Interviewer: The target is a DUF3019 domain-containing protein from Pseudoalteromonas: MNKYKYILMLLPLTAFAEPSELPFTLQPDQCVALEQGQSCFIDIKVKWQTKTKGDYCLFVDEVKTQCWQATKIGLWENELEMKTDVAFSLKDSKHQMIYSGKVQYAWIYKKRKNKAVRWRMF

The starting design is a 69-residue minibinder: GRQYEFSDEVYDFIKEVYRRMQRRRSYSELFDEVVREFYERFEDSEEAEEIYEFLRQLFYNYRRYRRRR

Predicted starting complex, target first:
């Protein structure tokens, strides 16, 4: 096992500069539906990095979903079915929240064209 | 949550795009068609950026959904 290969592999990993740009990313960060209440599906990719190696767990809507040991970078991919926003958080071994974010649930509807009706609603 | 408010014309366009998606095997070809139609009809709209981003998300979502089924 070559120490030089390990070092070189770490250096080429700077091509993955995204981990250093954003310490916690959700991709995509939105799921779009055609109507409110309709199920919306995405393939979610969660990337995180920290400055300190440690034990970390990802929580999805407060449910412990995956843990990593002795590391400072993680990736989690899964299918997500949504009808409301879904919250994500990364917590350490002491249950401290390190990062948080959400995937936003979005839908469409028609603009109201009846100005008189809008006026009376206010 | 987030609501996209669209004019009747845009709303109807998006609903029709969705109906076309139900009938298509390949969404990449359909997306190209829809983008051309969007460009013809809505490129000068103040809503253009939102419409385009919604269309991209729609095709991204349902492309992956079809694979899971």
């Amino acid at each position: 096992m070559n120490k030089y290969k390990y070092i070189l592999m770490l250096l080429p990993l700077t091509a993955f500069a995204e981990p250093s740009e954003l310490p916690f990313t959700l991709q995509p960060d939105q799921c779009v539906a055609l109507e409110q209440g309709q199920s919306c599906f995405i393939d979610i990719k969660v990337k995180w990095q920290t400055k300190t190696k440690g034990d970390y767990c990802l929580f999805v809507d407060e449910v412990k979903t995956q843990c990593w040991q002795a590391t400072k970078i993680g990736l989690w991919e899964n299918e997500l079915e949504m009808k409301t926003d879904v919250a994500f958080s990364l917590k350490d071994s002491k249950h401290q929240m390190i990062y948080s974010g959400k995937v936003q649930y979005a839908w469409i509807y028609k603009k109201r064209k009846n100005k008189a009706v809008r006026w009376r609603m206010f | 949550g987030r609501q996209y408010e669209f004019s009747d014309e845009v709303y109807d366009f998006i609903k029709e795009v969705y109906r076309r998606m139900q009938r298509r095997r390949s969404y990449s070809e359909l997306f190209d068609e829809v983008v051309r139609e969007f460009y013809e009809r809505f490129e000068d709209s103040e809503e253009a950026e939102e419409i385009y981003e919604f269309l991209r998300q729609l095709f991204y979502n349902y492309r992956r959904y079809r694979r899971r089924r």

Where do they meet?

Designer: The binder's first strand pairs with the target's backbone from Tyr105 to Lys111. Its first and third helices cover target Val32, Leu34 and Ile108, and the third extends to target Phe41. The structures are computed and every effect on binding is a prediction drawn from them, with nothing measured. Each step edits the best binder so far, called the parent sequence.

Interviewer: Is K15F a downgrade from the parent sequence?

Designer: Yes, a large predicted downgrade. Lys15, in the binder's first helix, forms a salt bridge with target Glu35. Phenylalanine cannot pair with that charge, which may be why the variant has no reliable placement.

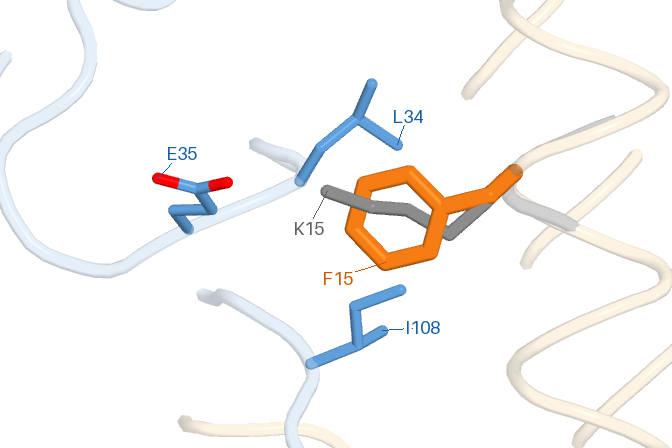
K15F overlaid on the earlier pose, with the old side chain gray, the new one orange, and target Leu34, Glu35 and Ile108 blue. Throughout, dashed lines are the polar contacts of just the one model drawn; the text follows the consensus of the predictions, so the two can differ.

Interviewer: Should I prioritize R2E when choosing binders to make?

Designer: No, predicted binding falls sharply. Arg2, on the binder's strand, lies against target Gln104 and Ala106 and shares backbone hydrogen bonds with Tyr105 and Trp107. With the charge reversed, no convincing complex emerges.

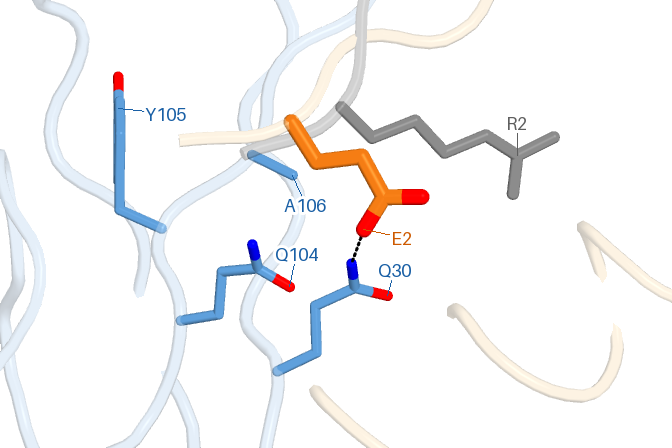
R2E beside target Gln30, Gln104, Tyr105 and Ala106.

Interviewer: How does F6K affect the thermodynamic favourability of binding?

Designer: It is predicted to go down. Lysine keeps this strand position's contact with target Ile108 and its backbone bonds to Tyr109 and Lys111. Among other shifts, binder Glu47 loses its salt bridge to target Lys111, perhaps disturbed by the added positive charge.

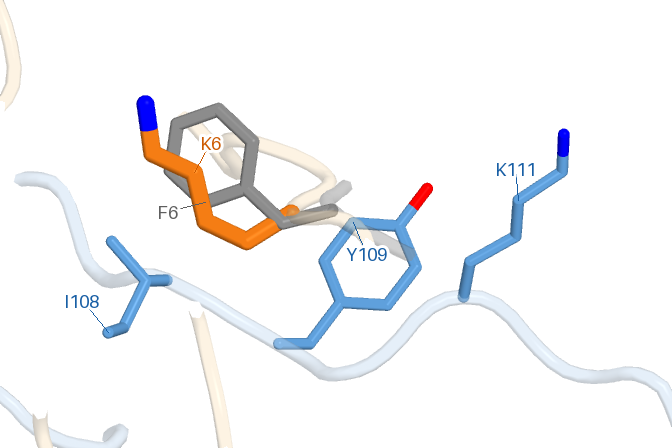
F6K with target Ile108, Tyr109 and Lys111.

Interviewer: Does F54L count as a downgrade?

Designer: Yes, in the predictions. Both side chains reach from the third helix to target Val32 and Ile108, but the smaller leucine probably fills the space less well. Binder Tyr60 also loses contact with target Pro28.

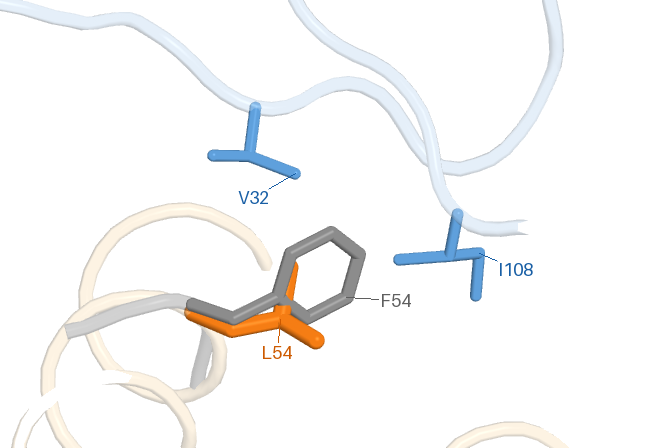
F54L near target Val32 and Ile108, with the old binder overlaid on the new pose.

Interviewer: Would you prioritize N61L?

Designer: No, expected binding drops steeply. Asn61, in the binder's third helix, only grazes the target around Val32 and Phe41, yet leucine leaves the docking uncertain. Such light contacts don't explain so large a loss.

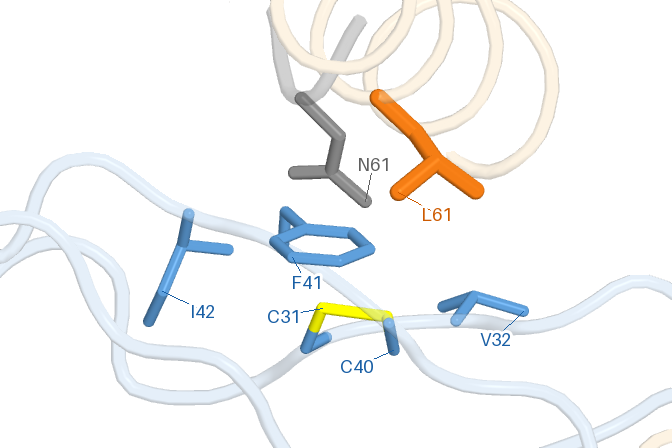
N61L among target Cys31, Val32, Cys40, Phe41 and Ile42.

Interviewer: What does F54W do to the favourability of binding?

Designer: The computed favourability goes down, and there is no trustworthy structure to inspect. Tryptophan may be too bulky against target Val32 and Ile108. Since leucine also loses, the spot seems sized for phenylalanine.

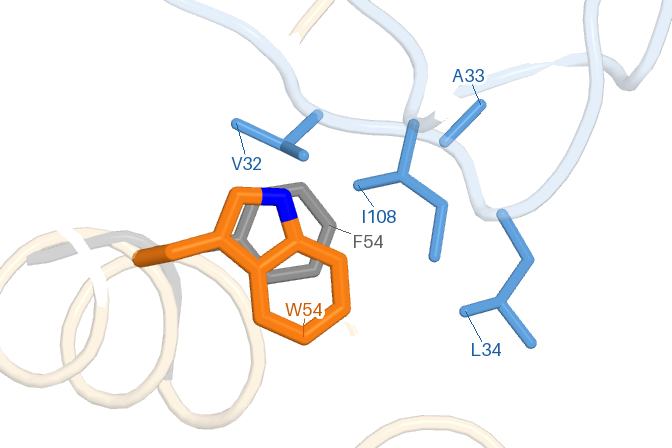
F54W with target Val32, Ala33, Leu34 and Ile108.

Interviewer: Should Q3D/N61V/Y65M be considered a downgrade?

Designer: Yes, a severe one as modelled. In the parent sequence, Gln3 rests on target Trp107 and hydrogen-bonds to target Tyr109, while binder Tyr65 meets target Phe41 and binder Asn61 brushes the surface nearby. The variant finds no dependable position, and no single edit can take the blame.

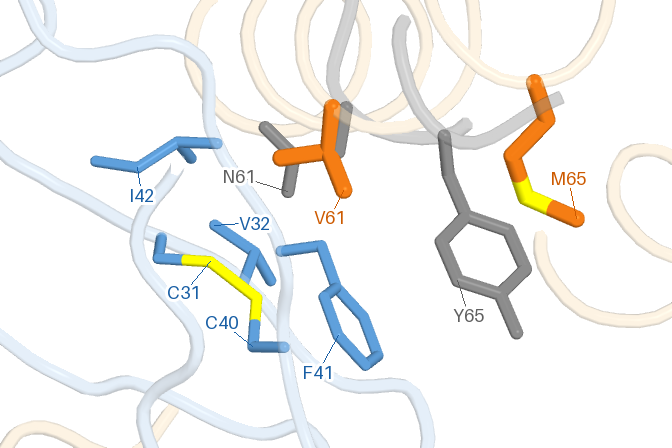
N61V/Y65M near target Cys31, Val32, Cys40, Phe41 and Ile42.

Interviewer: Does R2A deserve priority?

Designer: No, predicted binding falls, and the binder's placement becomes doubtful. Alanine adds no negative charge, so this and R2E together suggest that arginine's own side chain, lying along target Gln104 and Ala106, contributes.

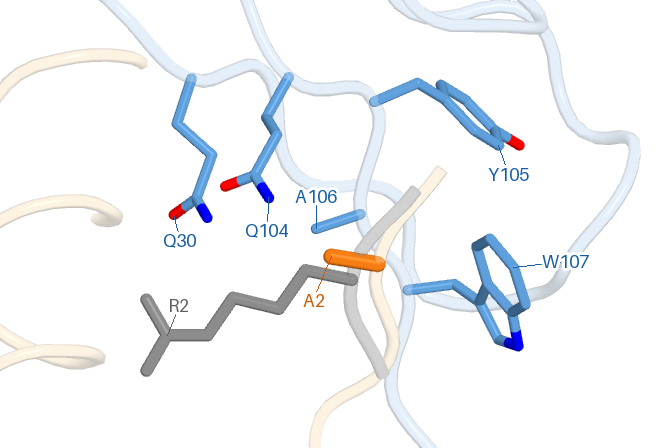
R2A beside target Gln30 and Gln104 through Trp107.

Interviewer: How does favourability respond to Q57L?

Designer: It goes up in the predictions, so Q57L joins the parent sequence. Glutamine at this third-helix position touches target Gln30; leucine keeps that and reaches Val32, plausibly extending the hydrophobic patch. Binder Glu53 also gains a hydrogen bond to target Gln30, and binder Phe54 a contact with target Leu34.

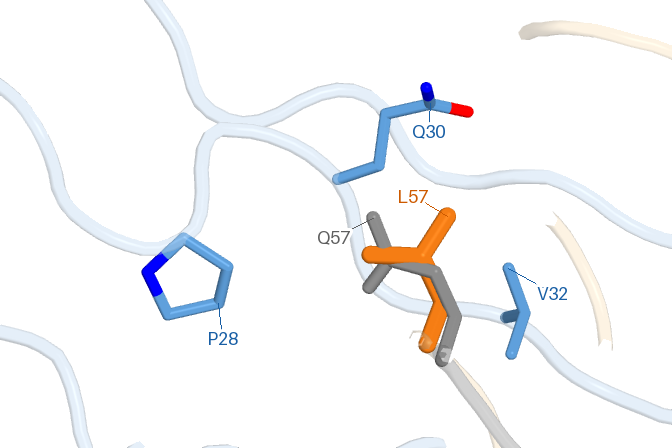
Q57L with target Pro28, Gln30 and Val32.

Interviewer: Is F6L a downgrade from that new parent sequence?

Designer: Yes, a large computed one. Leucine retains the strand pairing and the contact with target Ile108, but binder Glu53 and Leu57 lose target Gln30, even as binder Tyr4 gains packing. The aromatic ring may help seat the third helix.

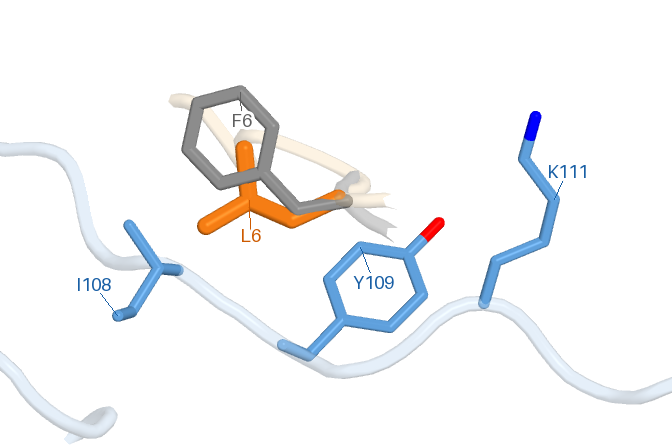
F6L against target Ile108, Tyr109 and Lys111.

Interviewer: Should I put Q3V high on my list?

Designer: Yes, predicted binding rises, and the edit is carried forward. Valine lies on target Trp107 and Tyr109 as glutamine does, while binder Glu5 loses touch with that tyrosine. No new contact explains the gain, though valine's branched, nonpolar side chain generally suits strands and aromatic neighbours.

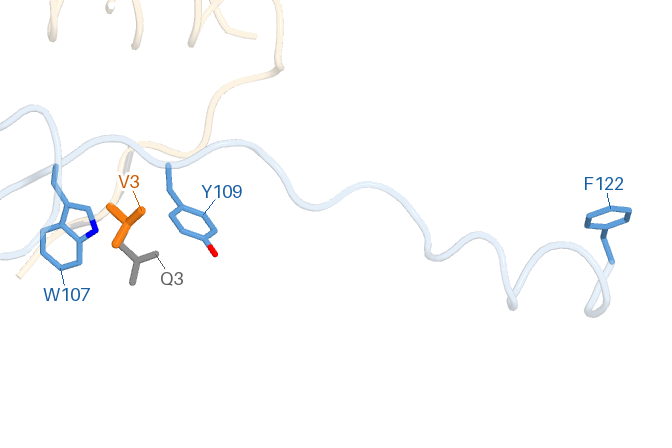
Q3V with target Trp107, Tyr109 and Phe122.

Interviewer: How is favourability affected by F6L/Y27K/R64V?

Designer: It is predicted to plunge. Binder position 27, in the second helix, has no lasting target contact either way. Position 64, in the third, trades a salt bridge with target Asp43 for packing against Phe41 and Ile42. Binder Leu6 still touches target Ile108, but binder Ile14 no longer does. F6L is the likely culprit, given its result alone.

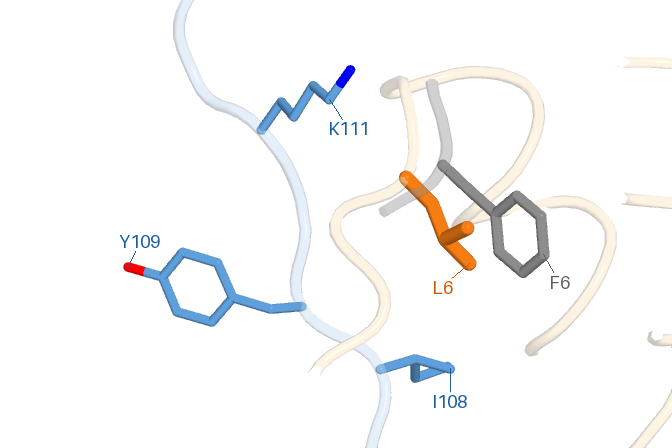
The F6L edit beside target Ile108, Tyr109 and Lys111.

Interviewer: Would you call L58I a downgrade?

Designer: Yes, as modelled. Leu58, in the binder's third helix, skims target Val32 and Leu34, and isoleucine skims only Val32. Binder Glu53, Phe54 and Asn61 each lose a contact, so branching near the backbone may unsettle the helix.

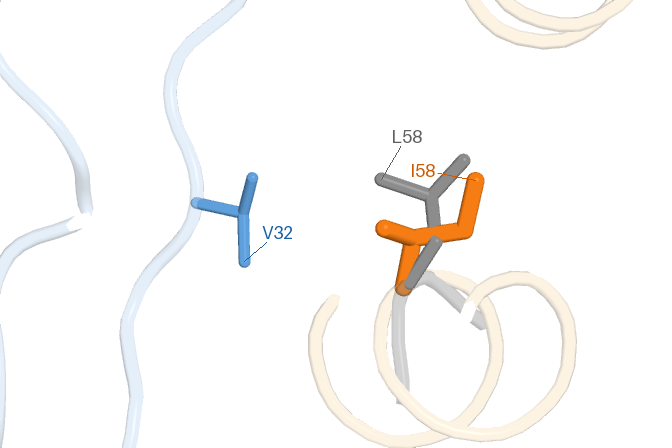
L58I near target Val32, with the old binder overlaid on the new pose.

Interviewer: With Val3 in the binder, should I prioritize F6L alone?

Designer: No, expected binding again falls a long way. The local contacts survive, but the binder shifts, losing hydrogen bonds to target Gln30 and Val32 and some packing against Leu34. Simply touching target Ile108 appears insufficient.

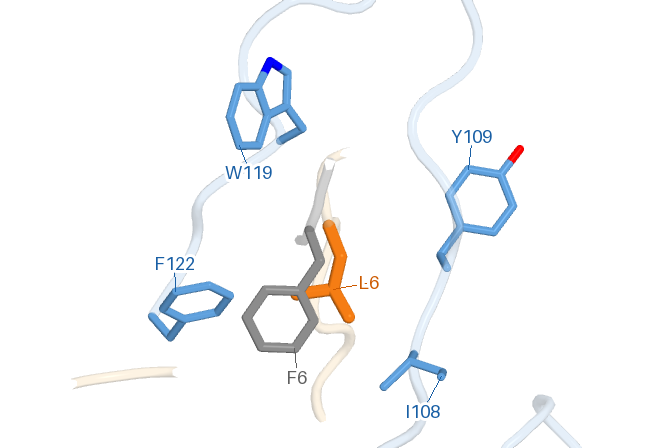
F6L with target Ile108, Tyr109, Trp119 and Phe122, the old binder overlaid on the new pose.

Interviewer: What happens to favourability with L58F?

Designer: It is essentially unaffected in the predictions, so the parent sequence stands. Phenylalanine presses on target Val32 and Leu34, which leucine only skims, but binder Phe54 loses Leu34. The two effects may cancel.

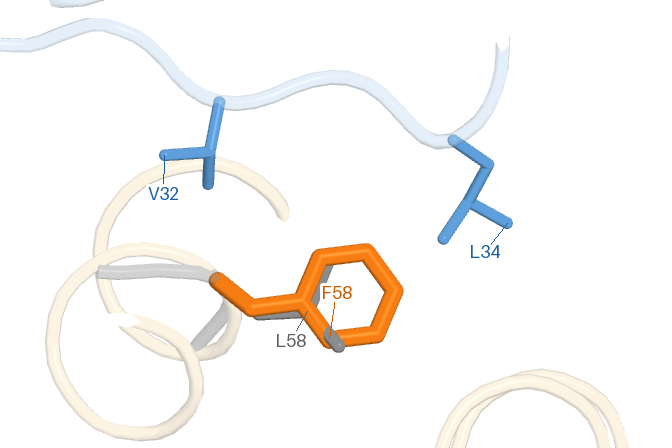
L58F beside target Val32 and Leu34.

Interviewer: Is R68V a downgrade?

Designer: No, it is predicted to be a lateral move, and it isn't kept. Arg68, at the end of the binder's third helix, touches target Phe41 and forms a salt bridge with Glu79. Valine does neither, suggesting that those contacts add little.

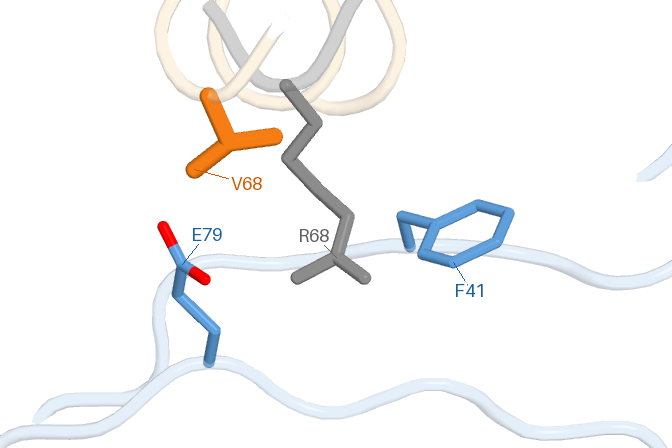
R68V with target Phe41 and Glu79.

Interviewer: Should I prioritize D8E/R64V/R69Q?

Designer: Yes, computed binding rises, and all three edits are kept. In the binder's first helix, Glu8 preserves aspartate's salt bridge to target Lys113 and adds packing against Lys110 and Lys113. Binder Val64 gives up the salt bridge to target Asp43 but nestles against Phe41, Ile42 and Asp43. The binder's terminal residue 69 has no stable target contact before or after. Longer reach and nonpolar packing may both help, but the credit can't be divided.

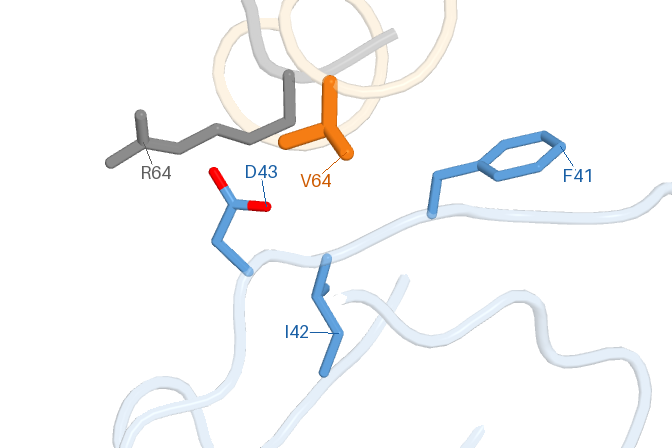
R64V against target Phe41, Ile42 and Asp43.

Interviewer: Which design comes out best overall?

Designer: The one carrying Q3V/D8E/Q57L/R64V/R69Q, which has a confidently modelled interface and is predicted to bind far better than the start: GRVYEFSEEVYDFIKEVYRRMQRRRSYSELFDEVVREFYERFEDSEEAEEIYEFLRLLFYNYRVYRRRQ

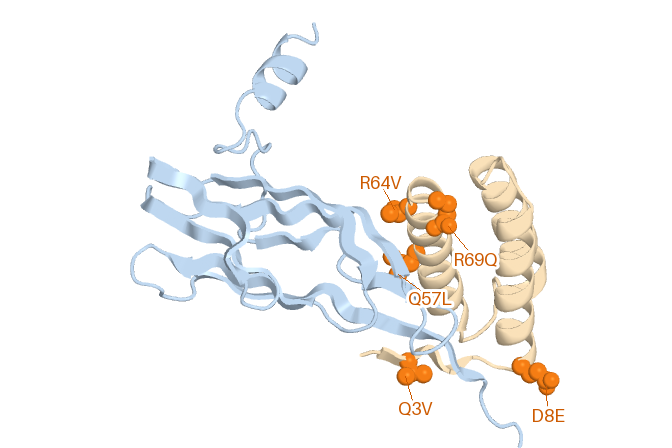
The whole final complex, with the target pale blue, the binder pale orange and side chains that differ from the start as orange spheres.

Interviewer: So what does this target want from a binder?

Designer: The predictions favor a strand paired along target Tyr105 to Lys111, with arginine at binder position 2, valine at 3 and phenylalanine at 6. Over the hydrophobic patch of target Val32, Leu34 and Ile108, they favor phenylalanine at binder position 54, leucine at 57, and leucine or phenylalanine at 58. They also favor keeping binder Lys15 and Asn61, whose final contacts include hydrogen bonds to the backbone of target Val32 and Phe41 in the asparagine's case, though none for the lysine. Binder Glu8, Val64 and Gln69 are supported only as a group, and position 68 tolerates valine.

They argue against glutamate or alanine at binder position 2, removing the ring at 6, resizing 54, and isoleucine at 58. Added hydrophobicity needs the right location: it is favored at binder positions 3 and 57, while phenylalanine at 15 and leucine at 61 carry large predicted penalties.